# Designing a minibinder for an AsnC/Lrp family protein

The target is Transcription regulator AsnC/Lrp ligand binding domain-containing protein.

Target sequence: MVDAVVLLCVFPGKEHPVKDEISRIEQVKSCRVTFGEYDLVAEVQTEKIKELGTLMTKKIRAIEGITKSVTLIISESLENNNPA

Starting binder sequence: SNLPRKEVFAVGKNIYFIDGDDTFVFPMKKQTPRSKRLAREFARENFADVPGIDARVEELFREAAAQ

Co-folded model of the target and the binder:
Amino acid sequence: MVDAVVLLCVFPGKEHPVKDEISRIEQVKSCRVTFGEYDLVAEVQTEKIKELGTLMTKKIRAIEGITKSVTLIISESLENNNPA
Amino acid sequence: SNLPRKEVFAVGKNIYFIDGDDTFVFPMKKQTPRSKRLAREFARENFADVPGIDARVEELFREAAAQ
């Protein structure tokens, strides 16, 4: 499992619609509105790192209104994949 | 183009992969076989069009370790 935090900037007025769309994505564990330089923060989890790249380029970037993303790989994701 | 579309570099103990308006940050404070493998896999899947990306990633591991 790979855990990451995704920080997003959106066009003004798009915070709610984008939050709703992101929250529907299976790999997204949570999405919240923030203050400051970024408008939204989402917690995401994928089985493999390849899937994280695909999630960002195919699902997240397809959402209208997103202008910028920063994906922070969580250091605790250095654990082995679930052995079961 | 005057501006690179994709950039890969190290700052402190982190490796940054930038693709236009998208940034991916790999923490390399604890460089393990797994953490290096994940960064290599990500680079090959998403930054294959960067010339010399494999060698560049290995260089960045050394740069981050030297911090």
């Amino acid at each position: 499992m790979v855990d990451a935090v995704v920080l997003l900037c959106v066009f003004p007025g798009k915070e709610h619609p984008v939050k709703d769309e992101i929250s529907r994505i299976e790999q997204v564990k949570s999405c919240r509105v923030t203050f400051g330089e970024y408008d939204l923060v989402a917690e995401v989890q994928t089985e493999k790192i390849k899937e994280l790249g695909t999630l960002m380029t195919k699902k997240i970037r397809a959402i209208e209104g997103i202008t910028k993303s920063v994906t922070l790989i969580i250091s605790e994701s250095l654990e082995n994949n679930n052995p079961a | 183009s005057n501006l690179p579309r994709k950039e890969v570099f190290a700052v402190g103990k982190n490796i940054y992969f930038i693709d236009g308006d998208d940034t991916f940050v790999f923490p390399m404070k604890k460089q393990t076989p797994r953490s290096k493998r994940l960064a290599r896999e990500f680079a090959r899947e998403n930054f294959a069009d960067v010339p010399g990306i494999d060698a560049r990633v290995e260089e960045l591991f050394r740069e981050a370790a030297a911090q």

Every structure here is computed rather than measured, as is every gain, loss or lack of change in binding.

## The binder's first helix and pairing strand

What does S35A, in the binder's first helix, do? Predicted binding is much stronger, and this design becomes the current lead. Both side chains rest against target L78, and binder T32 gains a hydrogen bond to that leucine's backbone. Alanine favors helices and probably suits the greasy neighbor better than serine does.

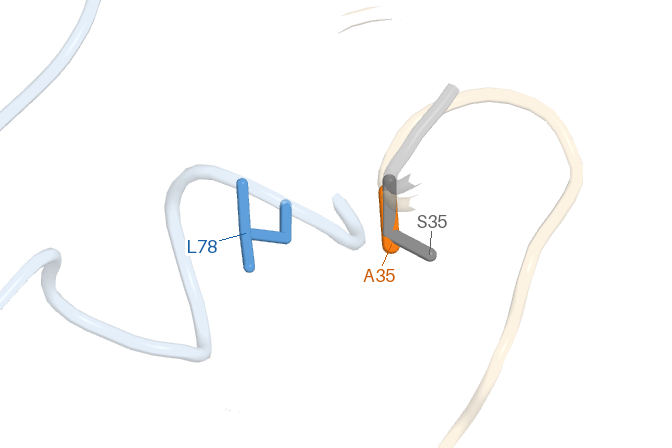
S35A beside target L78, with the old side chain in gray, the new one in orange and the target in blue. Throughout, dashed lines are the polar contacts of just the one model drawn; the text goes by what most predictions agree on, which may be fewer bonds.

How does E45F, farther along the helix, fare? It is expected to hurt badly and is dropped. Phenylalanine touches target K50 just as glutamate does. Losing a negative charge beside the lysine may matter in this design, but the contacts alone do not explain so large a loss.

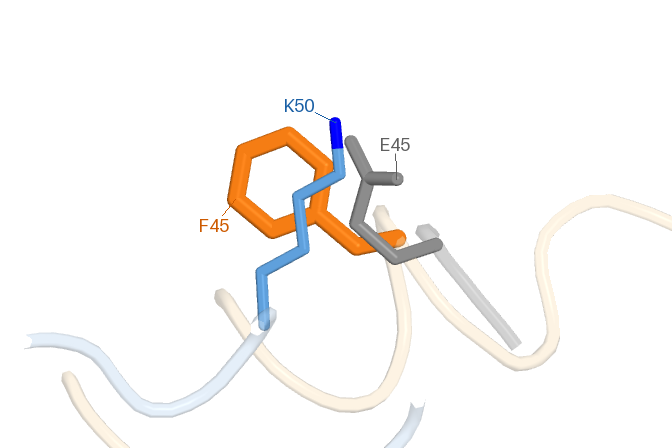
E45F with target K50.

What happens with T23A, in the binder's third strand? Predicted binding is much weaker, so threonine stays. Alanine keeps the backbone hydrogen bonds to target S69 and T71 and still meets target V70, while binder R34 loses contact with target L78. Threonine's branched side chain favors strands and may steady this pairing.

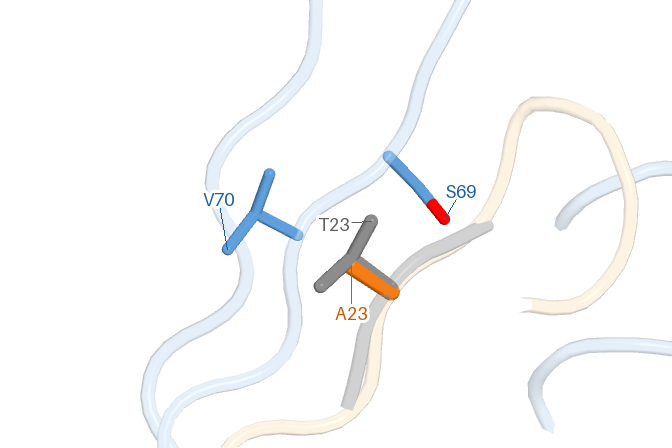
T23A with target S69 and V70.

Does N46L, in the first helix, change anything? It is expected to help, and joins S35A in the current lead. Asparagine only grazes target G53, whereas leucine settles against it, plausibly covering the surface that glycine leaves open. Binder F24 also reaches that glycine, and binder E45 forms a salt bridge with target K50.

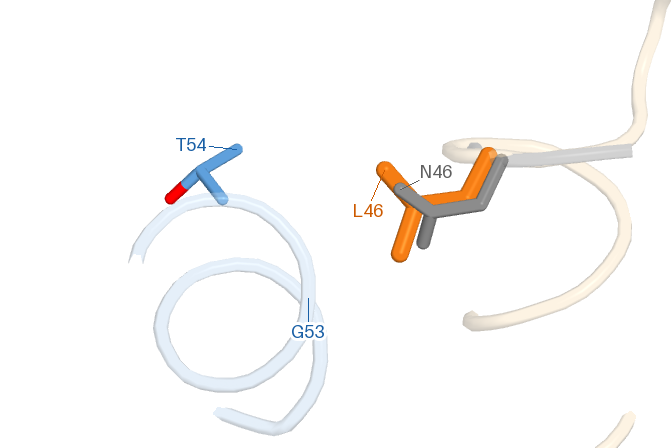
N46L with target G53 and T54.

What about D21E, in the loop before the third strand? Predicted binding is about the same, and the current lead stands. Either residue bonds to target S69 backbone to backbone, which probably makes side-chain length unimportant.

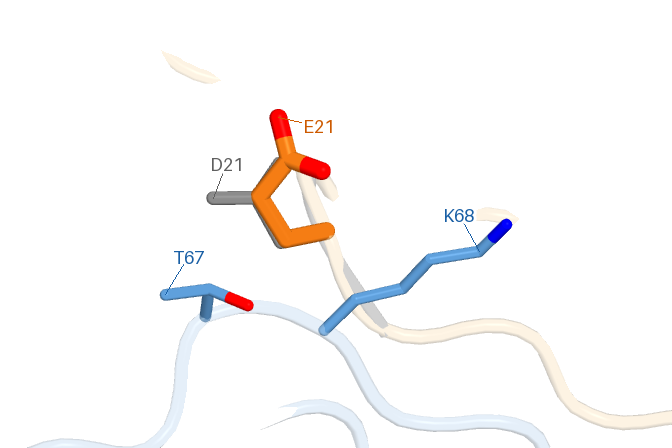
D21E with target T67 and K68.

How do the helix mutations A35H/E41D perform together? They are expected to hurt, and neither is kept. Histidine still touches target L78, but binder T32 loses its hydrogen bond there. Aspartate contacts target K50 in place of I49. Binder K30 gains a salt bridge to target E79, apparently too little to compensate. The loss cannot be assigned to either mutation alone.

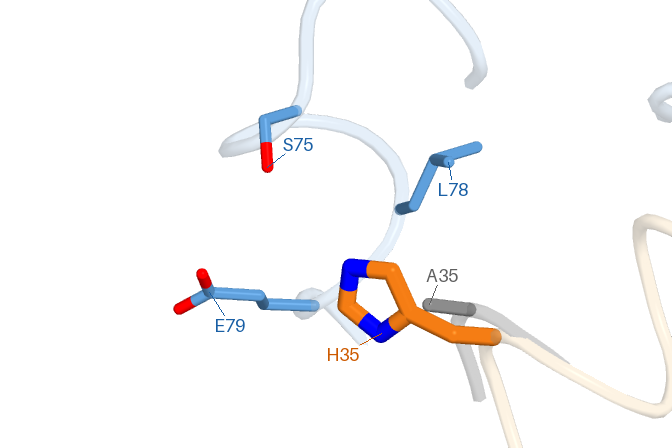
A35H with target S75, L78 and E79.

What follows from V11E/D21G, in the first strand and a loop? Predicted binding is essentially unchanged, so the pair is set aside. Binder position 11 has no lasting target contact either way, and glycine preserves the backbone bond to target S69. Binder P27 and T32 lose their hold on target L78 at no evident net cost.

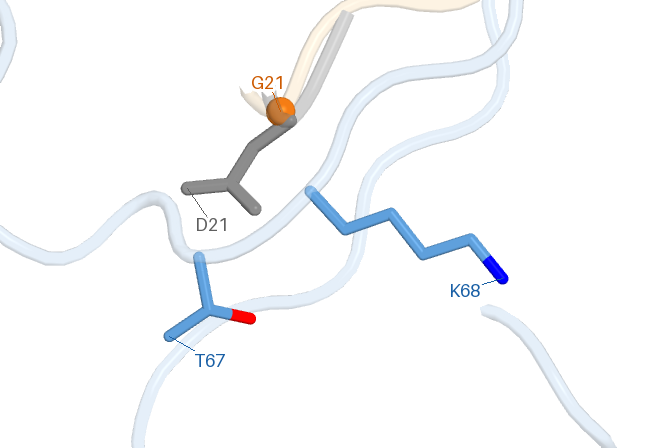
D21G with target T67 and K68.

## Along the target's helices

Can methionine stand in for phenylalanine through F26M, in the third strand? Predicted binding is weaker, and the ring stays. Phenylalanine spans target I49 and I73, while methionine holds only I73. A broad, rigid ring seems better suited to bridging these hydrophobic residues.

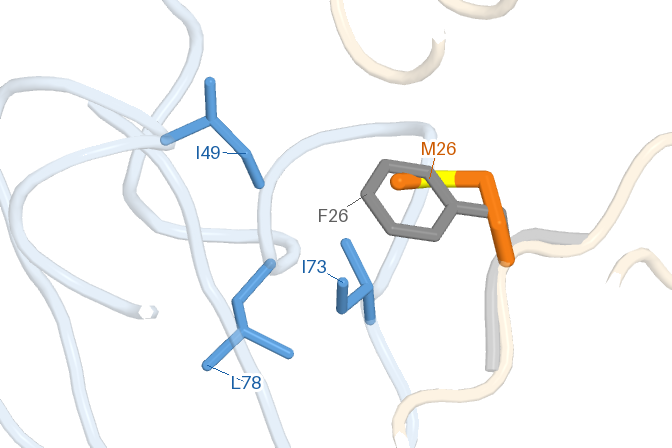
F26M with target I49, I73 and L78.

What is the effect of L38Y, in the first helix? This mutation is expected to hurt and is left out. Tyrosine retains leucine's contacts with target I49 and L78 and adds target V2, but binder E41 comes away from target I49. The larger ring may disturb its neighbors even as it extends its own reach.

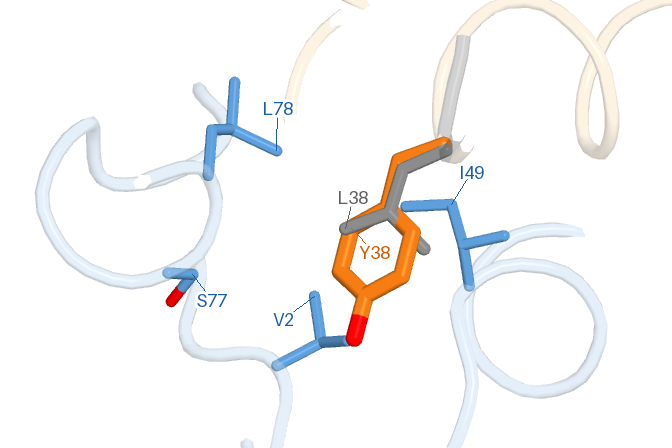
L38Y with target V2, I49, S77 and L78.

How does the loop and helix combination D21G/L46F compare? It makes little difference to predicted binding, so the current lead is retained. Glycine again bonds to target S69. Phenylalanine extends leucine's contact with target G53 to K50 and T54, while binder F24 loses target G53 and binder P27 loses target L78. These gains and losses may cancel.

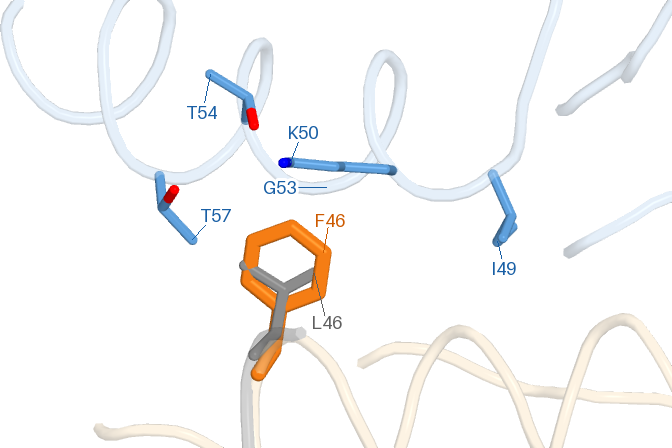
L46F with target I49, K50, G53, T54 and T57.

What if the helix carries A35F? Predicted binding becomes far weaker, and alanine is kept. In the current lead, alanine both touches target L78 and shares a backbone hydrogen bond with it. Phenylalanine instead meets target I73, I74 and S75, and binder P27 loses target S75 and L78. The site appears to have room only for a small residue.

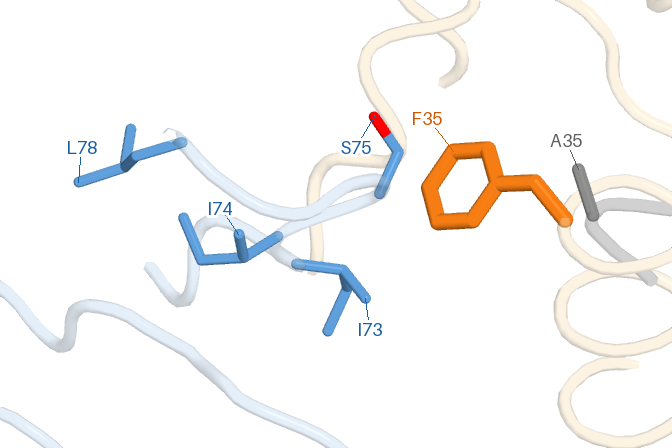
A35F with target I73, I74, S75 and L78.

How does P33S, early in the same helix, turn out? It is expected to hurt greatly and is discarded. Proline lies against target N80, whereas serine finds no stable partner. Binder P27 also separates from target S75 and L78, suggesting that the effect spreads beyond the mutated site.

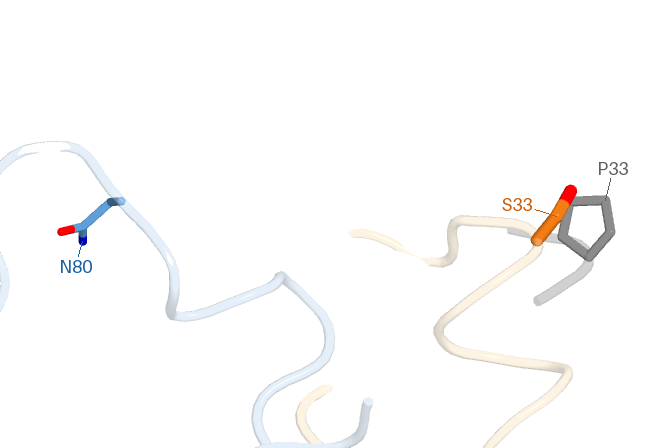
P33S with target N80.

And what does P33E do there? Predicted binding is again much weaker, so proline remains. Glutamate also gives up target N80, and binder P27 loses the same contacts. Similar results from different replacements suggest that proline's ring matters, through its packing or by shaping the start of the helix.

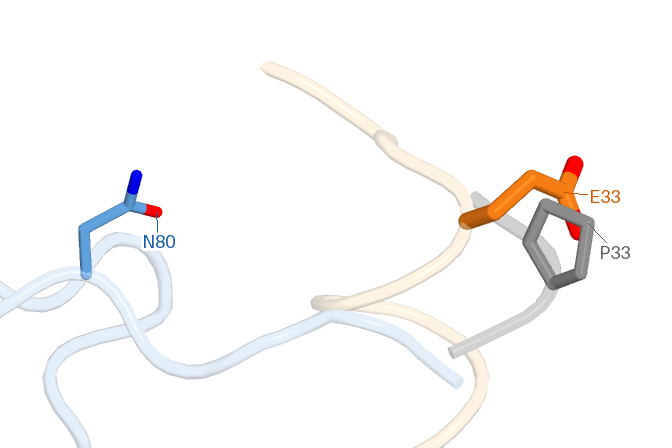
P33E with target N80.

## The strand pairing and its flanks

What comes of V25F, in the third strand? Predicted binding weakens sharply, and valine stays. The backbone bonds to target T71 and I73 persist, as does contact with target L72. However, binder P27 stops packing against target I73 and S75, despite gaining a backbone hydrogen bond to the latter. The bulky ring may alter how the strand sits.

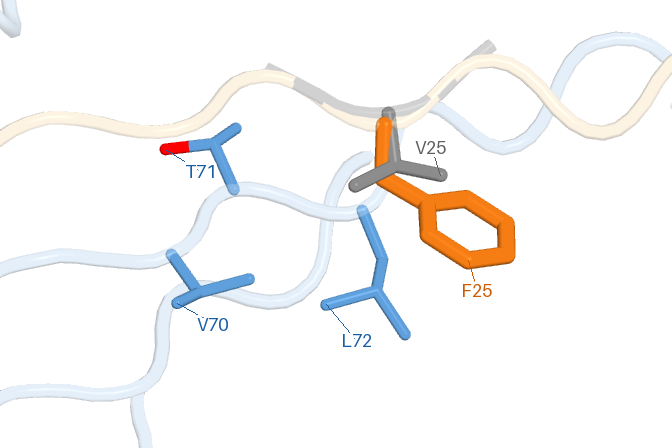
V25F with target V70, T71 and L72.

Where does the helix mutation E45Y leave the design? Predicted binding is about level, and the mutation is not adopted. Tyrosine loses the salt bridge to target K50 but still lies against it, so the charge seems dispensable here. The contrast with E45F could reflect tyrosine's hydroxyl or the presence of N46L; these designs do not separate the two.

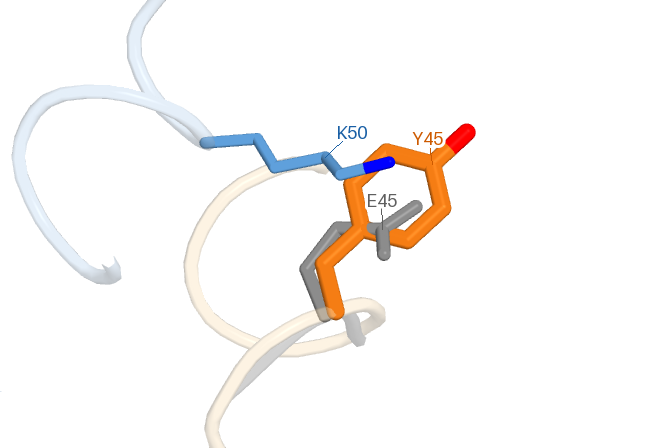
E45Y with target K50.

What does F42M, a helical turn earlier, bring? It is expected to hurt, so phenylalanine is retained. Both residues touch target I49, leaving no clear explanation in the contacts, although the ring may cover the isoleucine more fully.

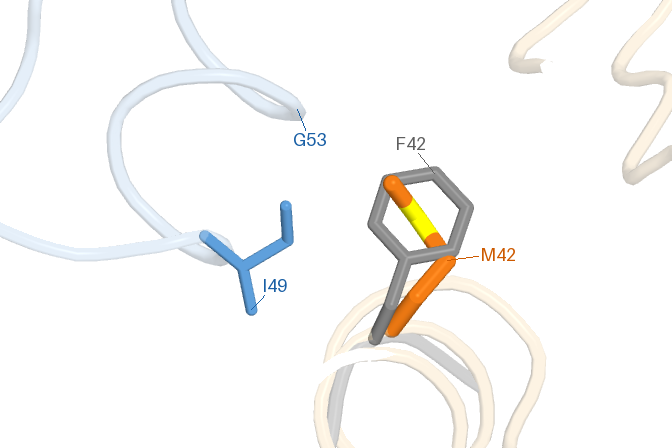
F42M with target I49 and G53.

How does D19I/T32S, in the second strand and the loop before the helix, fare? Predicted binding is stronger, and both mutations enter the current lead. Isoleucine trades aspartate's salt bridge and backbone hydrogen bond with target R61 for contact with target T57, whose methyl group may suit it. Serine hydrogen-bonds to target E79, whereas threonine bonds to the backbone of target L78. Binder K30 also meets target E79, and binder F42 reaches target G53. Neither mutation can be credited alone.

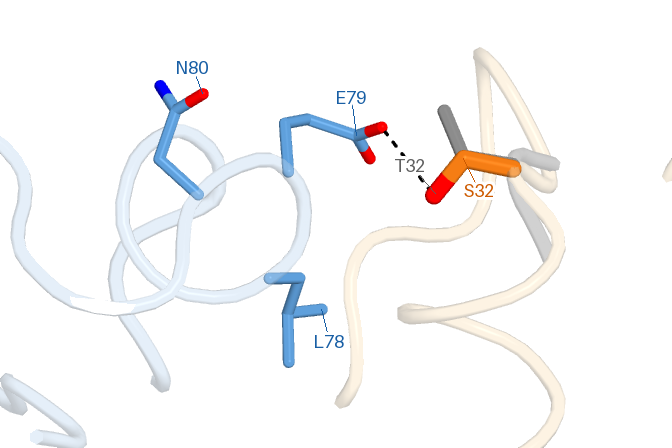
T32S with target L78, E79 and N80.

What happens when D22K/K30E reverses charges in the third strand and the following loop? The pair is expected to hurt severely and is rejected. Binder D22 has a salt bridge to target R61 and a hydrogen bond to target S69; lysine loses both and lies against target M56, T57 and R61. Binder position 30 loses target E79, and the whole binder shifts. Each mutation brings like charges together, so either or both could be responsible.

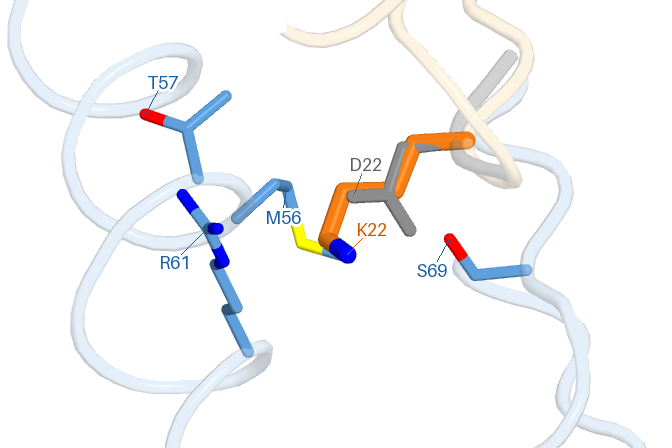
D22K with target M56, T57, R61 and S69.

What is the result of F24M, in the third strand? Predicted binding is weaker, and the current lead holds. Phenylalanine reaches target G53, M56, T57 and T71, but methionine keeps only T71, and binder I19 loses target T57. The ring probably fills the space between the target's helix and strand.

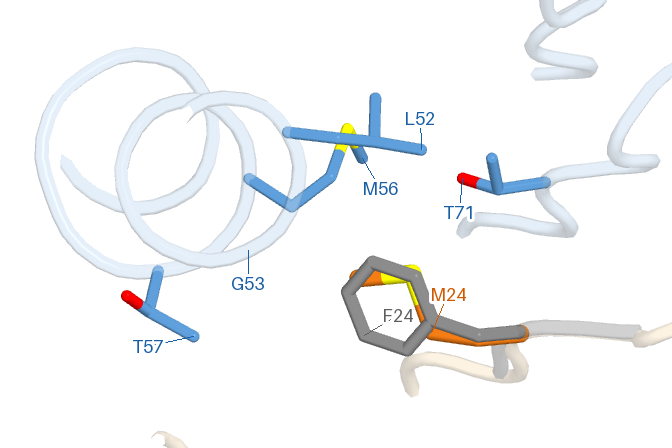
F24M with target L52, G53, M56, T57 and T71.

## The whole interface

The best design overall carries D19I/T32S/S35A/N46L, and its predicted binding is much stronger than that of the starting binder.

Final sequence: SNLPRKEVFAVGKNIYFIIGDDTFVFPMKKQSPRAKRLAREFARELFADVPGIDARVEELFREAAAQ

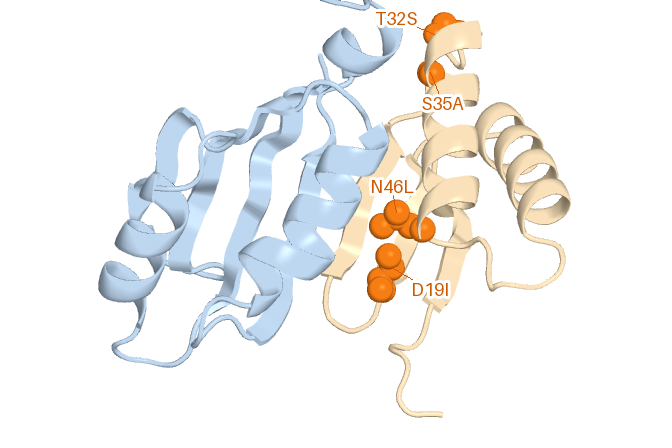
The final complex, with the target in pale blue, the binder in pale orange and the D19I/T32S/S35A/N46L side chains as orange spheres.

The predictions favor a binder strand that pairs with the backbone of target S69, T71 and I73, with compact, branched side chains at binder T23 and V25. They prefer phenylalanine to methionine at binder positions 24, 26 and 42, which together cover target I49, G53, M56, T57 and I73. Along the binder's helix, they favor proline at 33 against target N80, alanine at 35 against target L78, leucine at 38 between target I49 and L78, and a hydrophobic residue at 46 over target G53.

At the edges, the favored design has an acid at binder position 22 facing target R61, lysine at 30 beside target E79, and the binder pair I19 and S32, though all of these are tested only in combinations. Binder position 21 works mainly through its backbone and appears tolerant, while position 45 accepts glutamate or tyrosine when binder L46 is present.

The predictions argue against bulky rings at binder positions 25, 35 and 38, against alanine at 23, against replacing P33, and against placing like charges opposite target R61 and E79. Phenylalanine at binder position 45 is also disfavored in the one setting tested.